# Replacements in a minibinder against the terminase small subunit

The target is the terminase small subunit of Serratia plymuthica.

Target sequence: MRKIRAQAEAQELKNDIERGDVVDRQFCMLALLRIAGDIRSLLGGMPLSMRKRFPELESHHIEFLKCEIVKVMNKAEGLDELLPDLLEEYQRQSSV

Starting binder sequence: NEEKEMIKKYLRQFYSLKSRAQASLAILKKYSPDKEKVKKIEKTVKEIEKGLNVLIEMFEKLL

In silico complex, binder last:
Amino acid sequence: MRKIRAQAEAQELKNDIERGDVVDRQFCMLALLRIAGDIRSLLGGMPLSMRKRFPELESHHIEFLKCEIVKVMNKAEGLDELLPDLLEEYQRQSSV
Amino acid sequence: NEEKEMIKKYLRQFYSLKSRAQASLAILKKYSPDKEKVKKIEKTVKEIEKGLNVLIEMFEKLL
């Protein structure tokens, strides 16, 4: 009896941890998708804004900035491609 | 001045994006059952961090 009860208590603790993990995973998936959107909003207009506010910057500095921004934004788009199946399944269960 | 304050604002946003991505990735890696998809997400987040680090370096030189 003592061994069976201890095993049940251990399983209940593990189940509690896993339930917390599921919520944390959904939040983290949503956070990563939000980060991808925030990157697009922040960086998309930045080269024009920087040229306007820092007219002393040479064209090659602005073109380097633009190239680096495009790389980051392309990788952020990659997050949008990787997360949707997992997020949609979890959100569908949560909205019932 | 206003230009330096604008640069500081961008830097705060870069660091915030980087910190949020690192924290979210760490939890996803620890608890997700789909390790292959998480590995692809990790690679993508690390590449985003590298790009943000380049932007941070550029903007810190403007201060």

All structures and binding outcomes here are computed, not measured.

## Step 1: L55F

Does the binder's L55F variant lose affinity for the target?

Prediction: No, it gains affinity. On the binder's second helix, L55 rests against target L43 alone, whereas phenylalanine also reaches M46, L65, E68, I69 and V72. The ring probably fills a largely hydrophobic pocket. This variant becomes the incumbent, the design that further replacements build on.

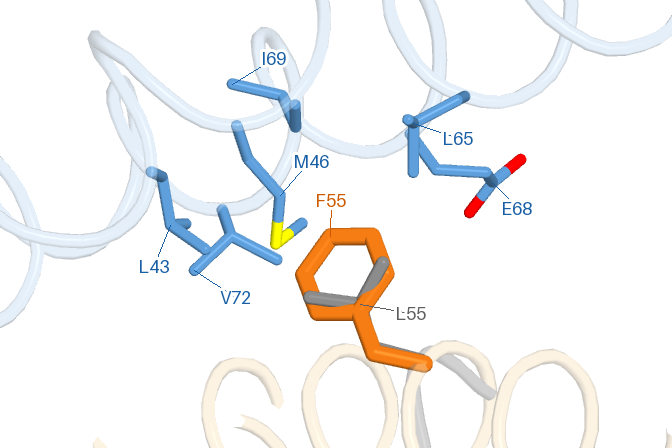
L55F beside target L43, M46, L65, E68, I69 and V72, with the old side chain gray, the new one orange and target residues blue. Each close-up shows one of several predicted models, with close polar atoms joined by dashes; the text counts only contacts that most of the models share.

## Step 2: A21N

Would the A21N variant bind less well than the incumbent?

Prediction: Yes, far less well. On the first helix, A21 grazes target L32 and I35, and asparagine adds only a faint contact with I39. A polar amide likely lacks hydrogen-bond partners among these hydrophobic groups. A21 stays.

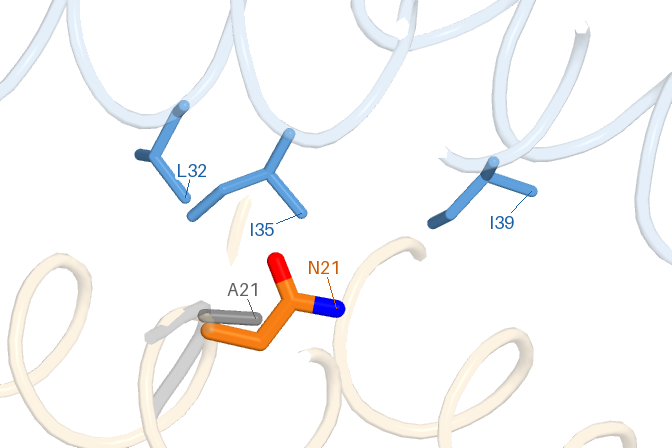
A21N beside target L32, I35 and I39.

## Step 3: Y10L and L17I

Please excuse the basic question, but what do Y10L and L17I do to affinity?

Prediction: They reduce it sharply. Both sit on the first helix. Y10 lies against target L42, M46 and S49, while leucine only brushes L42. Position 17 keeps its contact with target I39. Losing the aromatic surface may be the cause, though neither replacement is isolated. Both are dropped.

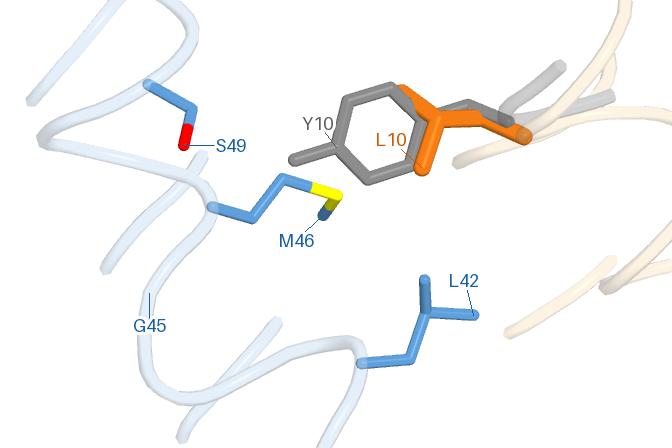
Y10L beside target L42, G45, M46 and S49.

## Step 4: E2V and R20K

Is my colleague right that E2V with R20K binds more poorly than the incumbent?

Prediction: Yes, binding weakens. At the start of the first helix, either residue at position 2 hardly meets target R53. Further along, K20 still touches target I35 but lacks arginine's salt bridge to D38, a plausible source of the pair's loss. Neither is kept.

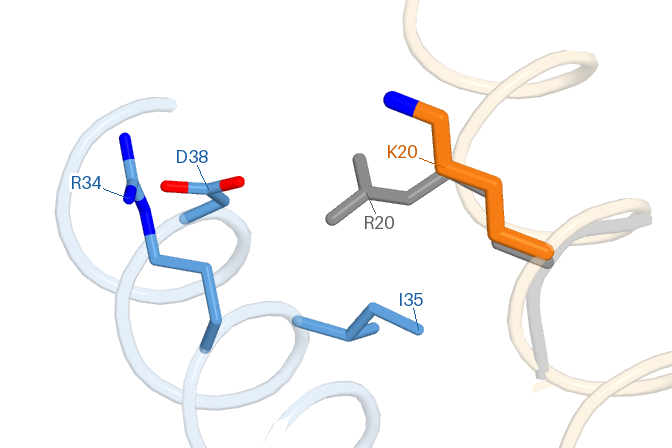
R20K beside target R34, I35 and D38.

## Step 5: T44I

Does the T44I variant lose affinity?

Prediction: No, it gains affinity. On the second helix, T44 contacts target K75 and L79. Isoleucine keeps both and adds G78, while binder I48 gains target I39. A fully nonpolar side chain seems to suit this patch. T44I joins the incumbent.

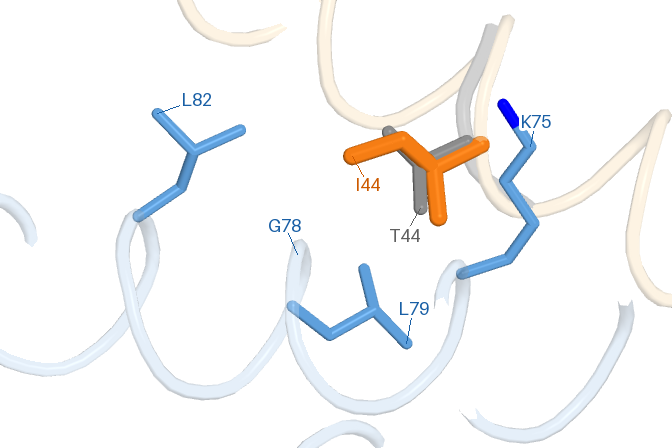
T44I beside target K75, G78, L79 and L82.

## Step 6: Q13I

Would the Q13I variant bind less well than the incumbent?

Prediction: Yes, much less well. Position 13 still touches target L42, but its first-helix neighbours Y10 and F14 no longer do. The branched isoleucine may disturb their packing despite being more hydrophobic. Q13 stays.

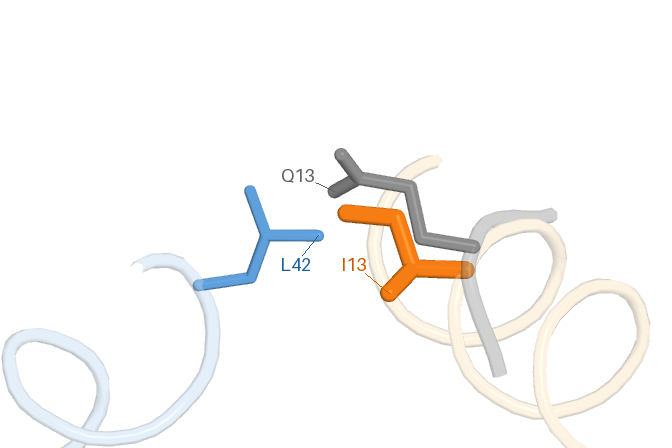
Q13I beside target L42.

## Step 7: F55L

A basic question, perhaps, but what does F55L do to affinity?

Prediction: It reduces it. Returning to leucine keeps target L43 but gives up M46, L65, E68, I69 and V72, supporting the idea that the ring fills this pocket better. F55 stays.

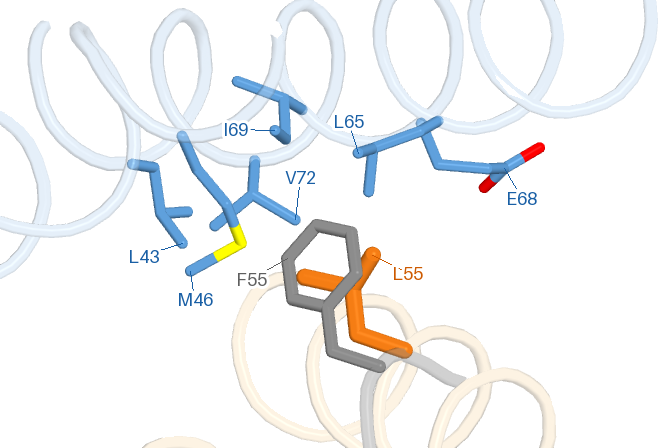
F55L beside target L43, M46, L65, E68, I69 and V72.

## Step 8: V45I

My colleague thinks V45I binds more poorly than the incumbent. What is your opinion?

Prediction: Binding is comparable. On the second helix, V45 skims target L32 and L79. The larger isoleucine settles against L32 without evident benefit, so V45 stays.

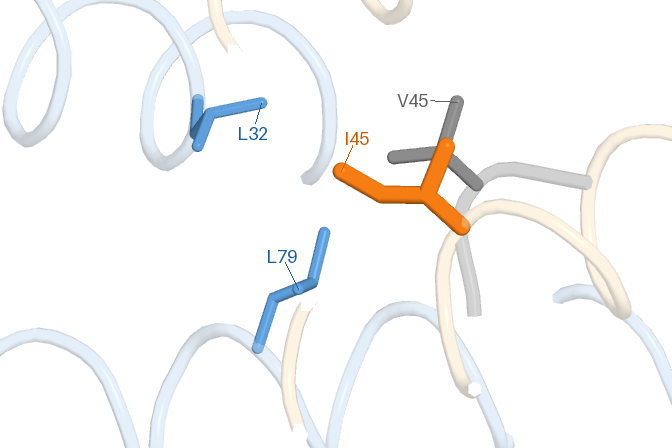
V45I beside target L32 and L79.

## Step 9: L17F and E47F

Does the variant with L17F and E47F lose affinity?

Prediction: Yes, affinity is lost. F17 extends beyond target I39 to D38 and L42. On the second helix, F47 touches target K71 and K75 but cannot form glutamate's salt bridge to K75. The lost charge pair or crowding at position 17 could outweigh the added contacts. Both are dropped.

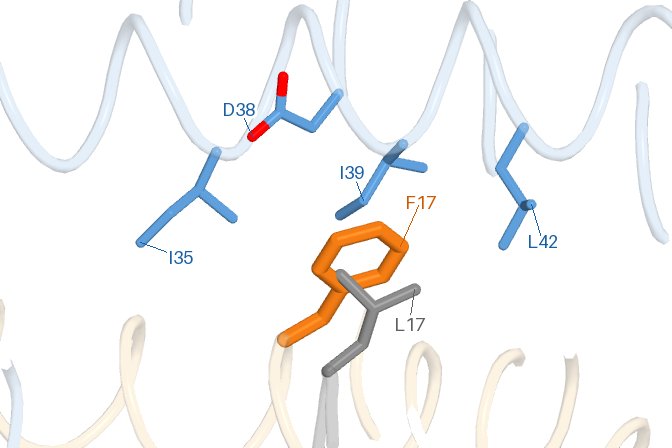
L17F beside target I35, D38, I39 and L42.

## Step 10: I7T and F55Y

Would I7T with F55Y bind less well than the incumbent?

Prediction: Yes, far less well. In the incumbent, first-helix I7 meets target M50 and F54, and binder F55 occupies its pocket. The variant cannot be placed reliably on the target, so its contacts are unknown. Each replacement brings a hydroxyl to a hydrophobic site, and either might be costly. Neither is kept.

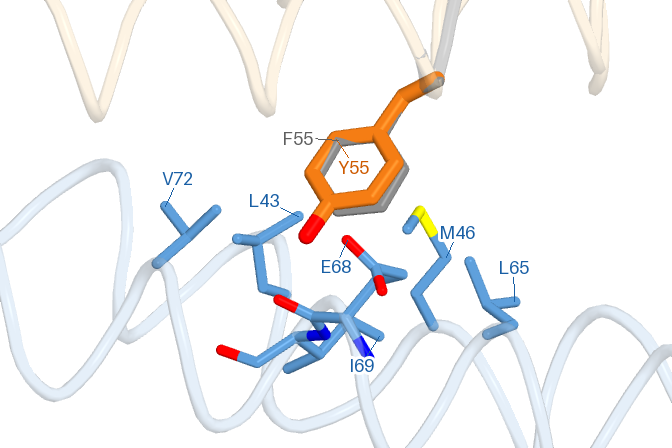
F55Y with target L43, M46, L65, E68, I69 and V72.

## Step 11: F59W

Forgive a simple question, but what does F59W do to affinity?

Prediction: It reduces it greatly. Near the end of the second helix, either ring contacts target M46 and M50. With tryptophan, however, binder E3 loses target R53 and binder I7 loses target M50, although binder L62 gains target F54. The bulkier ring may displace the first helix. F59 stays.

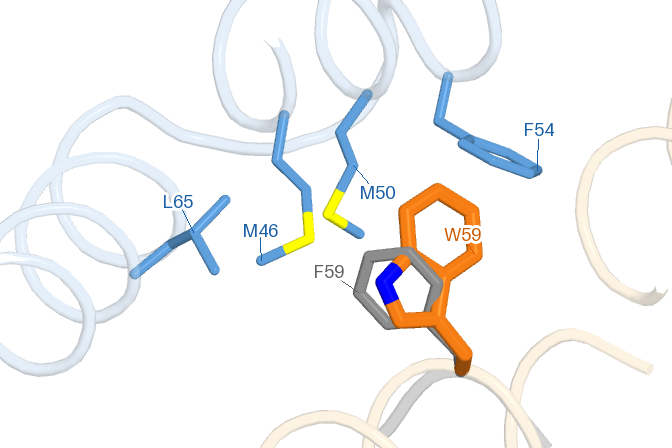
F59W beside target M46, M50, F54 and L65.

## Step 12: Q22N

Is it true, as my colleague thinks, that Q22N binds more poorly than the incumbent?

Prediction: No, binding is comparable. Neither amide at this first-helix position makes lasting contact with the target, so shortening it probably matters little. Q22 stays.

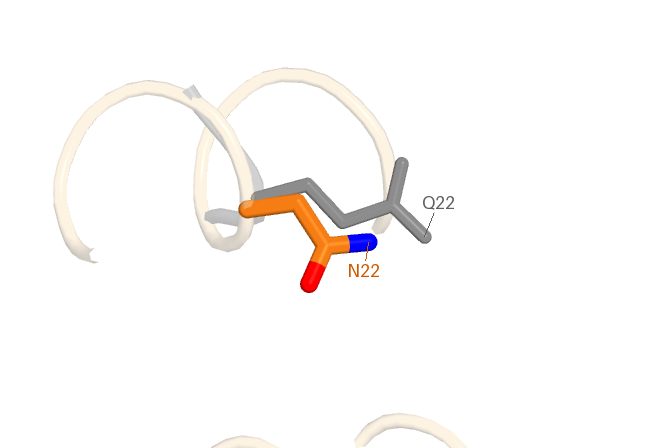
Q22N, with no target residue near enough to draw.

## Step 13: A21W and M58Y

Does the variant with A21W and M58Y lose affinity?

Prediction: Yes, affinity is lost. Where alanine makes only glancing contact, W21 presses against target L32, I35, I39 and L79. On the second helix, Y58 retains methionine's contacts with target F64 and L65 and hydrogen-bonds to H61. Binder E3, I7 and I48 lose contacts, though others appear, so the added bulk may shift the fit. Neither replacement can be blamed alone, and both are dropped.

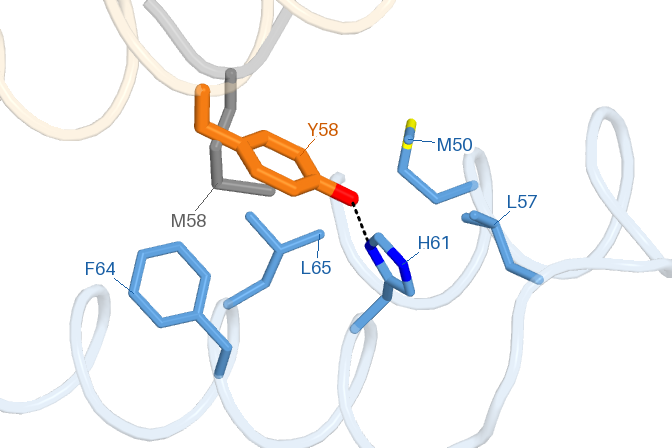
M58Y beside target M50, L57, H61, F64 and L65.

## Step 14: Y31K and E47D

Would Y31K with E47D bind less well than the incumbent?

Prediction: No, it would bind better. At the end of the first helix, K31 keeps the backbone hydrogen bond to target R25 and trades tyrosine's packing there for salt bridges to target D21 and D24. The shorter D47 preserves the bridge to target K75. The new charge pairs are a likely explanation, but the replacements are not tested separately. Both join the incumbent.

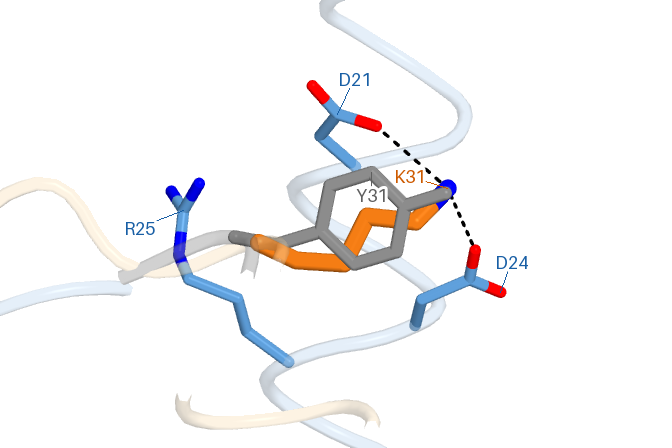
Y31K beside target D21, D24 and R25.

## Step 15: Q22R

May I simply ask what Q22R does to affinity?

Prediction: It leaves it about the same. Like glutamine, arginine finds no stable partner on the target here, so its charge appears to go unused. Q22 stays.

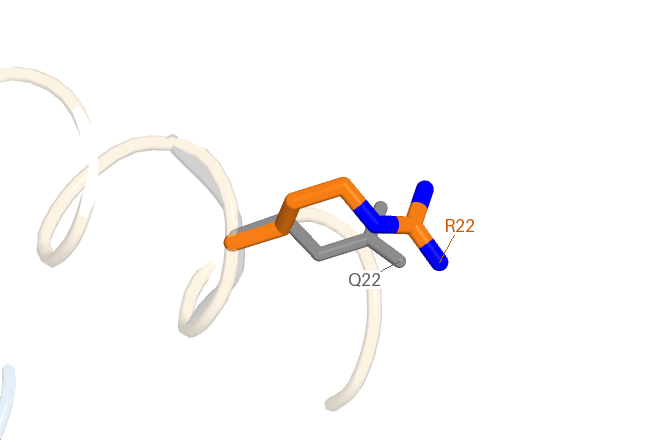
Q22R, with no target residue near enough to draw.

## Step 16: E57K

My colleague expects E57K to bind more poorly than the incumbent. Do you agree?

Prediction: No, binding is comparable. Neither residue at this second-helix position engages the target consistently, which may be why the charge reversal is tolerated. E57 stays.

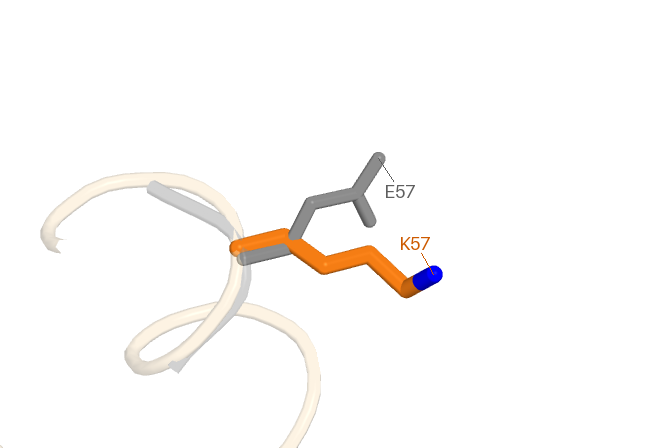
E57K, with no target residue near enough to draw.

## Step 17: I41L and K61G

Does the variant with I41L and K61G lose affinity?

Prediction: No, affinity is preserved. On the second helix, L41 keeps isoleucine's contacts with target L82 and L83 and adds L32, suggesting that either hydrophobic shape fits. Position 61 has no persistent target contact before or after. Neither replacement is carried forward.

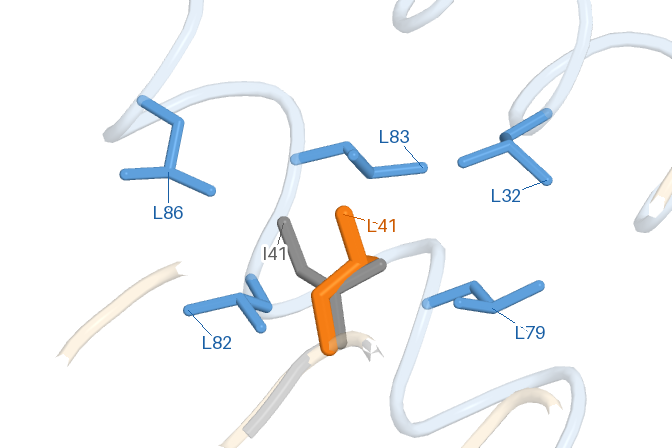
I41L beside target L32, L79, L82, L83 and L86.

## The design with Y31K, T44I, E47D and L55F

The best design overall is the incumbent from step 14. It is predicted to bind far better than the starting binder, with a confidently modelled interface.

Final sequence: NEEKEMIKKYLRQFYSLKSRAQASLAILKKKSPDKEKVKKIEKIVKDIEKGLNVFIEMFEKLL

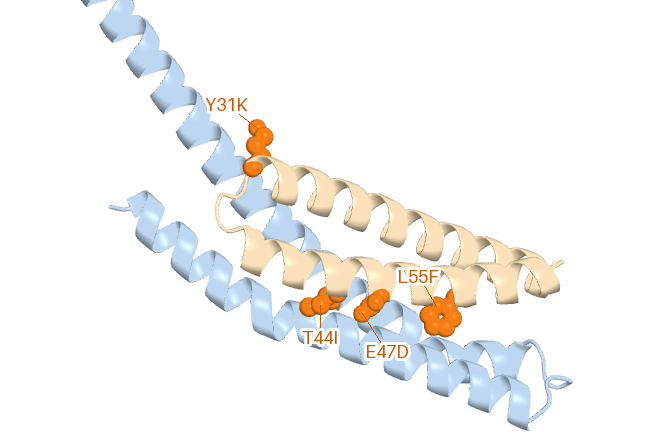
The whole final complex, with the target pale blue, the binder pale orange and side chains that differ from the start as orange spheres.

## What does this target want from a binder?

The predictions favor a closely fitted hydrophobic face. Phenylalanine at binder position 55 suits the pocket around target L43, M46, L65, I69 and V72, and isoleucine at 44 suits the patch at target G78 and L79. Each is supported by a single replacement. The binder's aromatic Y10, F14 and F59 and its nonpolar I7, L17, I41, I48 and M58 supply much of the remaining modelled packing.

Around that face, the predictions favor complementary charges: binder R20 opposite target D38, K31 opposite target D21 and D24, and an acidic residue at 47 opposite target K75. This evidence comes from paired replacements and is less certain.

The predictions argue against asparagine at binder position 21, isoleucine at 13, tryptophan at 59 and leucine at 55. More tentatively, they discourage shrinking Y10 or adding hydroxyls at 7 and 55. Positions 22 and 57 offer no predicted gain in the forms tried, and extra contacts from a larger side chain do not by themselves mean better predicted binding.